# A minibinder for a Variovorax acyltransferase

The target is dTDP-4-amino-4,6-dideoxy-D-glucose acyltransferase from Variovorax.

Target sequence: MTWLTQDEIERMGFASVAADAKLSAKASYFNCGRIAIGSRSRVDDFSILSAGDGGVVIGANVHVAAFCFLAGKAEIRLEDFSGLSSRVSVYSSTDDYSGAVLTNPTVPEEFTGVRSAPVLIGRHVIVGSGSVLLPGTQMGEGAALGALSLANGRYEAFGIFAGIPARRLGERQHDLLGKELHYMAHLRDGDEQPER

Starting binder: HLTEEQREQLEMLEEERAMAQKQKRMFEENLRRKRRRADDDDDDDDDDDDEDIAAIIQAIAIIEEIMDFLDDMMDEIRS

All structures and outcomes here are computed predictions, and none has been tested by experiment.

## Around target L150, Y97 and R87

The first variant is F27I+A55F. In the starting binder, F27 on helix 1 rests against target L150 and I164, and A55 on helix 2 meets target N152. The pair is predicted to impair binding severely, so the starting design remains the template, the best design so far and the base for each new variant. No reliable placement emerges. Losing an aromatic ring or crowding a small site could each be responsible.

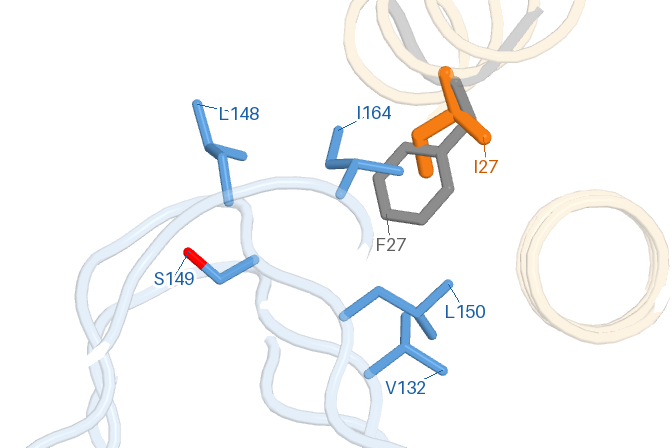
F27I overlaid on the earlier pose near target L150 and I164, with the old side chain gray, the new one orange and target residues blue. Here and below, any dashes link polar atoms that lie close in one sampled model; the discussion ignores those that don't recur across predictions.

A54E changes a helix 2 alanine with no consistent target contact. It scores level with the template and is not kept. The glutamate hydrogen bonds to the backbone of target Y97 but approaches the negative D96, so attraction and repulsion may cancel.

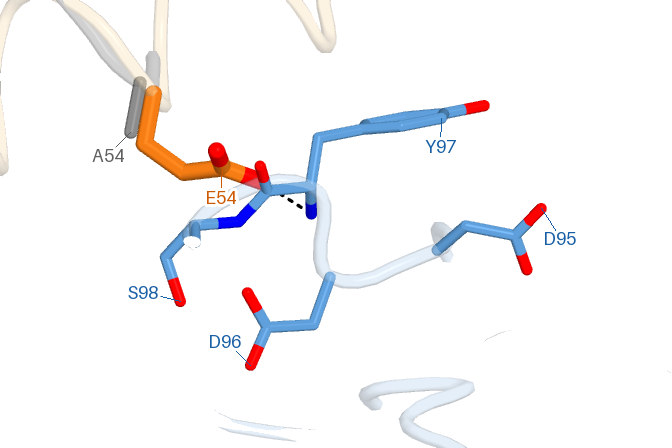
A54E beside target D96 and Y97.

M19Y replaces a helix 1 methionine lying against target R87. This edit is computed to be unfavorable and is dropped. Tyrosine still meets R87, and binder F69 gains target F30, but binder L13 and L70 lose target F67. The rigid ring may nudge the helices out of their fit.

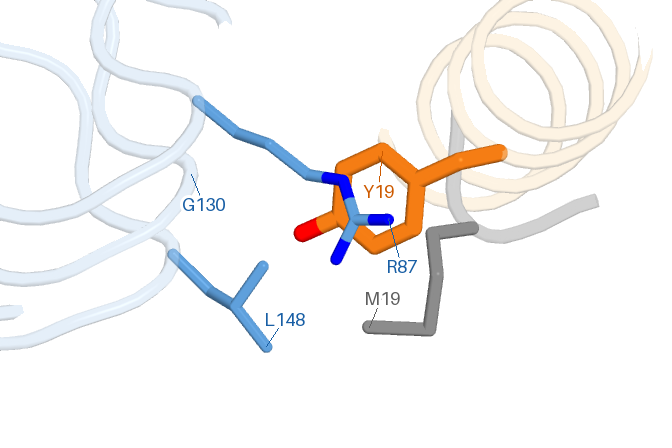
M19Y with target R87, G130 and L148.

In K34R+I57A, the original lysine sits near the like-charged target R167, and the isoleucine grazes target Y97. Predicted binding is essentially unchanged, and the template stays. R34 hydrogen bonds to the backbone of target I164, while A57 makes no lasting contact. Either both edits matter little or they offset each other.

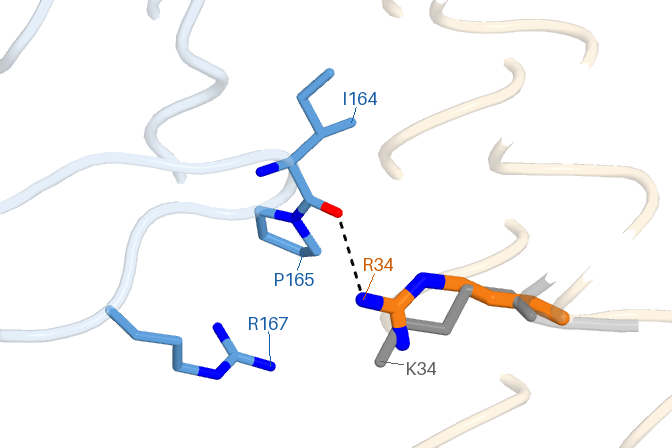
K34R near target I164, P165 and R167.

## Helix 1 along target K26, F46 and R87

Q9D alters a glutamine that only brushes target K26 and F46. It is predicted to improve binding and becomes the template. D9 forms a salt bridge with K26 and leans on F46, which binder L13 now reaches too. A negative charge probably suits this spot because it pairs with the lysine at the edge of an aromatic patch.

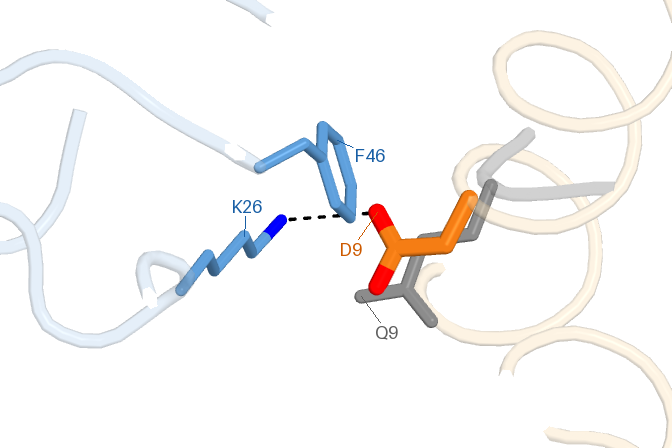
Q9D with target K26 and F46.

M19E puts an acid in place of the methionine against target R87. It ranks alongside the template and is set aside. Despite their opposite charges, E19 makes only a glancing contact with R87 and no salt bridge. The methionine's contact appears dispensable.

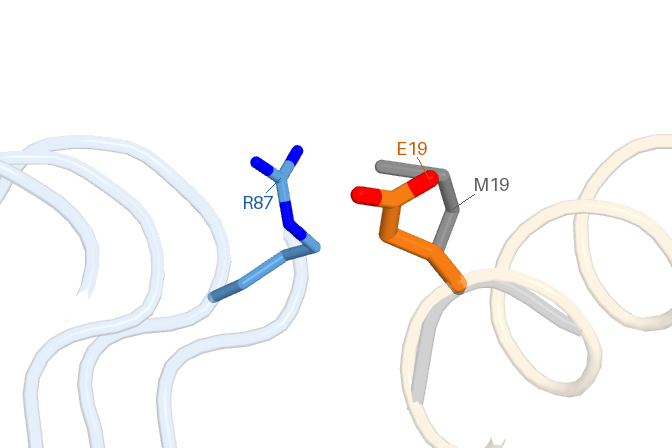
M19E beside target R87.

E16D+N30L edits two helix 1 residues: E16 lies against target F67 and R87, and N30 against target I164. The variant scores far below the template and is discarded. The binder shifts, with D16 forming a salt bridge to R87 but leaving F67, and L30 moving to target I160, L169 and G170. Binder M26 and A55 lose target L148 and N152, respectively. Either a shorter acid or a new hydrophobic contact could drive the shift.

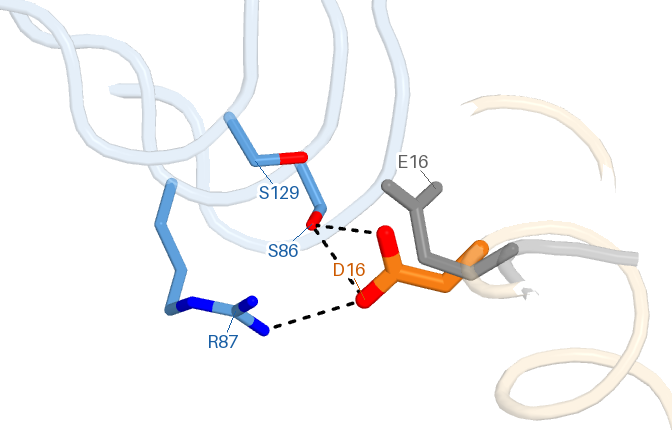
E16D near target S86, R87 and S129, with the old binder overlaid on the new pose.

## The surface from target Y91 to I164

I62W enlarges a helix 2 residue that sits against target Y91. It is predicted to diminish binding sharply and is not kept. Tryptophan retains Y91 and adds a hydrogen bond to target S89, but binder A59 loses target V132. The large ring probably props the helix away from the surface, at a cost the new bond cannot repay.

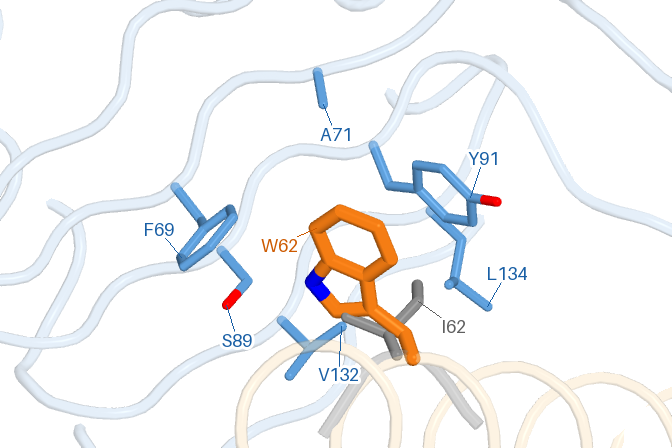
I62W among target S89, Y91 and V132.

F27E acts alone on the phenylalanine covering target L150 and I164. It ranks much worse, leaving the template unchanged. E27 keeps I164 but loses L150, and binder M26 and N30 lose their target contacts, although Q23 and A55 gain some. A charged group is likely a poor cover for this hydrophobic patch.

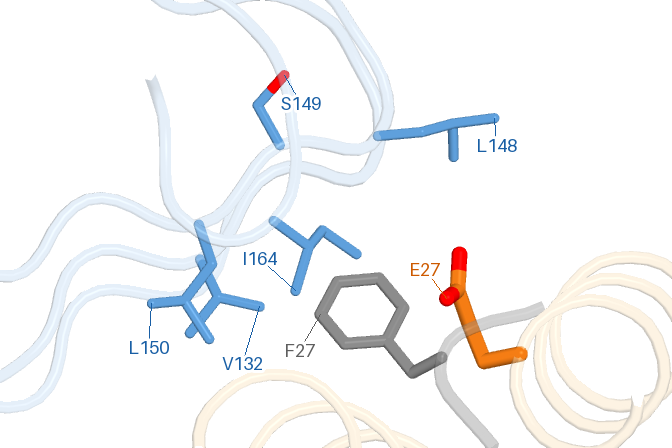
F27E near target L148, L150 and I164.

A54E returns on the template carrying D9, where the alanine still has no regular partner. The prediction hardly moves, and the edit is left out. This time E54 just skims target D96 and R115, suggesting that it has no settled role.

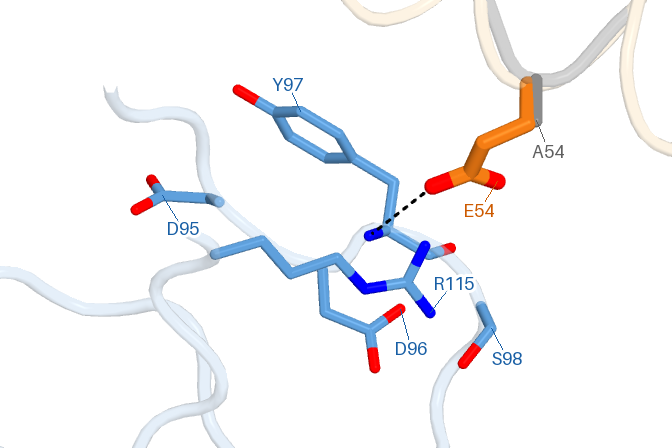
A54E near target D96, Y97 and R115.

A20D+E65H changes both helices. A20 has no consistent target contact, and E65 touches target Y91 only lightly. Together they are predicted to boost binding, and this variant becomes the template. D20 forms a salt bridge with target R87, while H65 nestles against target F69 and Y91 and hydrogen bonds to the latter. Binder Q23 gains a hydrogen bond to R87, I62 gains target V132 and I66 gains Y91, while A59 loses V132 and L70 loses target F67. An acid beside arginine and a ring among aromatics both make chemical sense, but neither edit is tested alone.

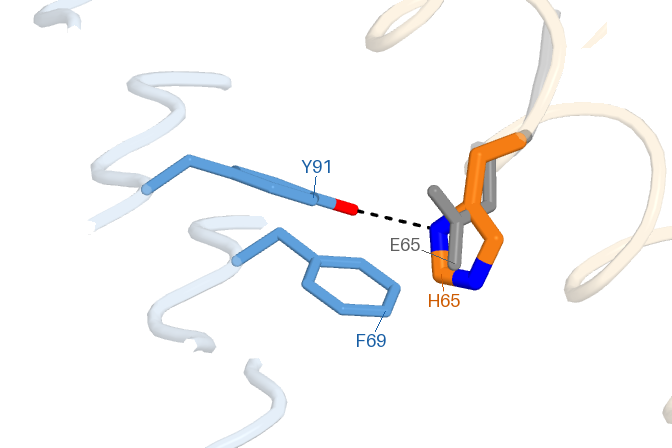
E65H with target F69 and Y91.

## Target Y97 and the F67–R87 patch

A54E is applied to this new template, whose alanine again lacks a stable contact. The edit is computed to be neutral and is not adopted. E54 finds no lasting partner either, as expected for a position at the margin of the interface.

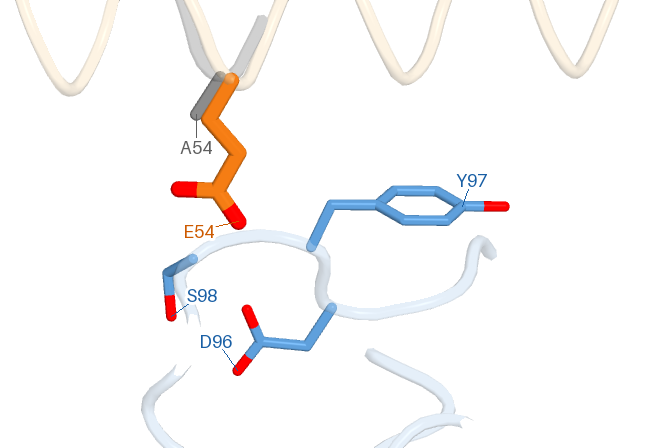
A54E near target D96, Y97 and S98.

E16W+A61W introduces two tryptophans. E16 lies against target F67 and forms a salt bridge with R87, while A61 on helix 2 meets target Y97. The pair is computed to be strongly unfavorable and is dropped. The binder can no longer be placed with confidence. Crowding at either site or loss of the salt bridge could explain this.

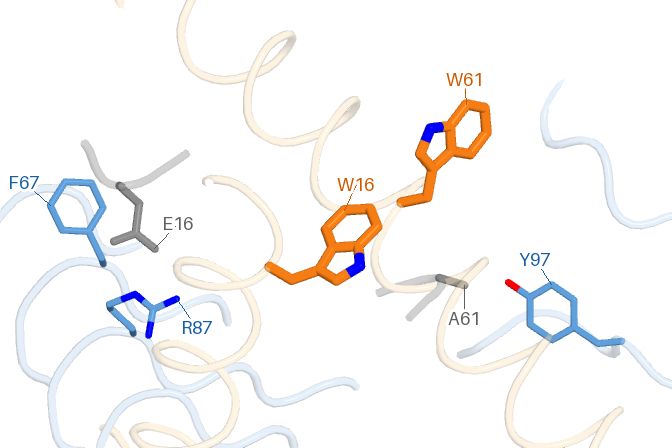
E16W+A61W overlaid on the earlier pose, with target F67, R87 and Y97.

M19E+A54E combines edits to the methionine against target R87 and the alanine with no regular contact. It scores about even with the template, which is retained. E19 merely grazes R87, and E54 touches target Y97 and bonds to its backbone, again near D96. Binder K34 moves away from target R167. The two edits seem to offer no more together than apart.

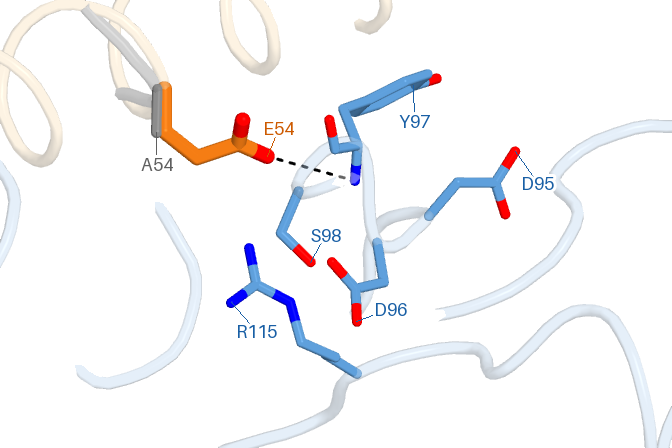
A54E with target D96, Y97 and R115.

## Target I164, F69, F46 and G130

N30S shortens the asparagine next to target I164. It has no clear effect on predicted binding and is not carried forward. Serine keeps the contact, so the amide is apparently unnecessary.

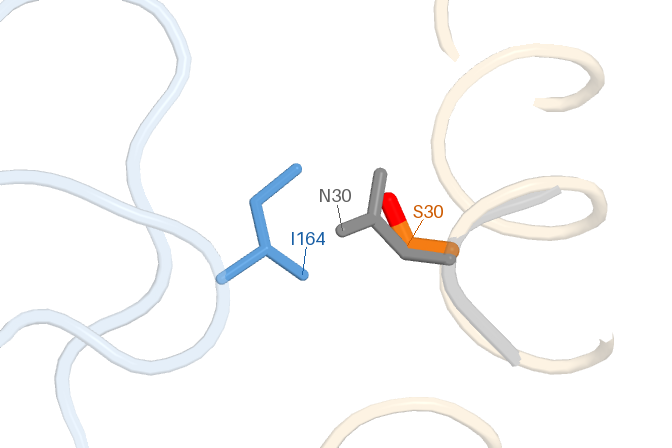
N30S beside target I164.

M19E+I66V pairs the edit beside target R87 with a trim of I66, which contacts target F69 and Y91. The variant ranks with the template and does not replace it. E19 lies against R87, and V66 keeps F69 but loses Y91. New contacts, including binder Q23 with target L148 and binder A59 with target V132, may compensate.

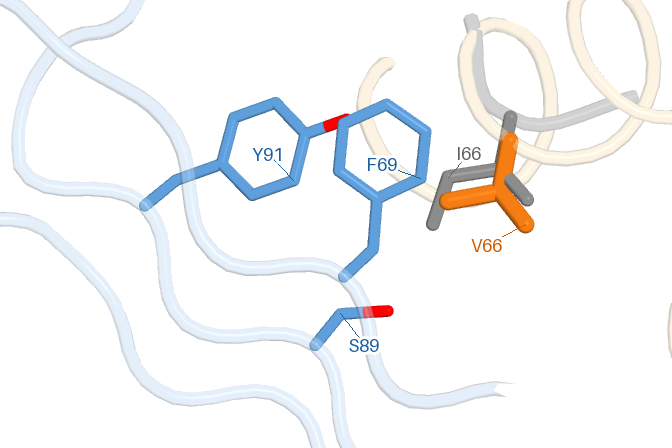
I66V near target F69, S89 and Y91.

L13S changes the helix 1 leucine that touches both target F46 and F67. It is predicted to impair binding greatly and is discarded. No dependable binding arrangement is found. Small, polar serine presumably cannot cover the two rings, which points to L13 as a hydrophobic anchor.

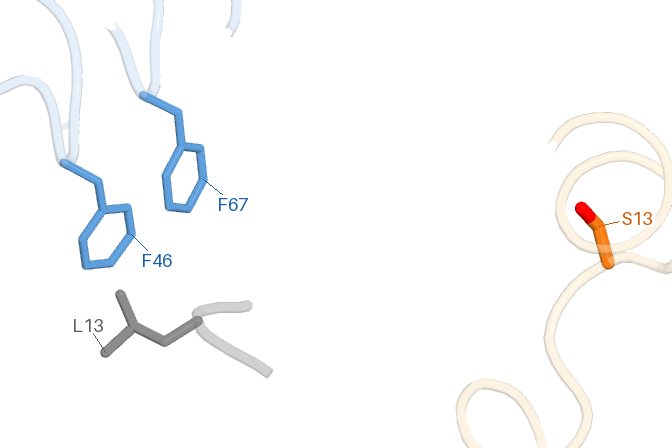
L13S overlaid on the earlier pose, with target F46 and F67.

Q23W replaces a glutamine that hydrogen bonds to target R87 and the backbone of G130. It scores far below the template and is not kept. W23 presses against R87, G130 and L148 but makes neither bond. Binder L70 and M73 gain contacts, yet I62 loses target V132, and H65 and I66 lose their packing with target Y91. The bulk on helix 1 seems to unsettle helix 2 as well.

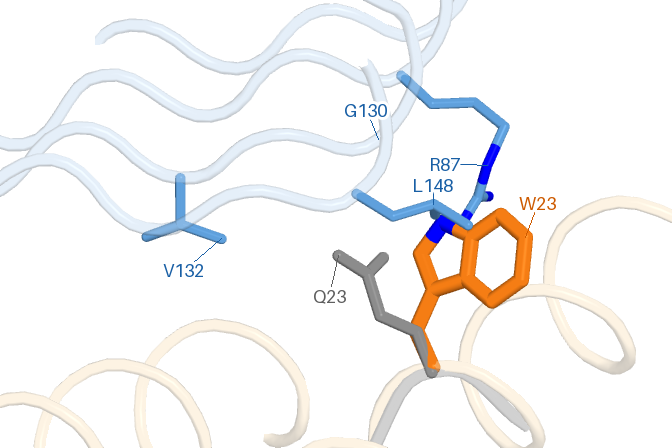
Q23W among target R87, G130 and L148.

## The whole interface

The best design carries Q9D+A20D+E65H. It ranks far better than the starting binder, and its interface is predicted with confidence.

Final binder: HLTEEQREDLEMLEEERAMDQKQKRMFEENLRRKRRRADDDDDDDDDDDDEDIAAIIQAIAIIEHIMDFLDDMMDEIRS

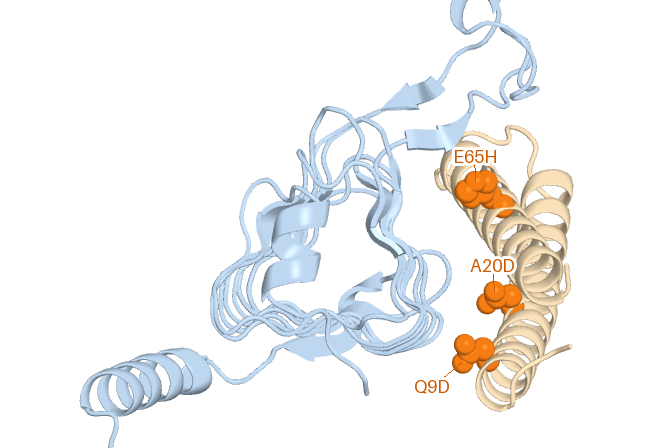
The final complex, with the target pale blue, the binder pale orange and the side chains changed from the start as orange spheres.

The predictions favor hydrophobic cover with well-placed polar partners beside it. On helix 1, they favor leucine at 13 over target F46 and F67, and phenylalanine at 27 over target L150 and I164. Aspartate at 9 pairs with target K26. Target R87 is met by acids at binder 16 and 20 and by glutamine at 23, which also bonds to the target backbone.

On helix 2, the predictions favor a compact hydrophobic residue at 62 against target Y91 and V132, and isoleucine or valine at 66. Histidine at 65 fits target F69 and Y91, though its support comes only in combination with D20.

Binder positions 19, 30 and 54 tolerate the modest polar substitutions tried, without predicted gain. The changes to avoid are serine at 13, an acid at 27, and large aromatics at 19, 23 or 62, where added bulk appears to cost contacts elsewhere. The pairs F27I+A55F, E16D+N30L and E16W+A61W are also disfavored, though their individual edits remain unresolved.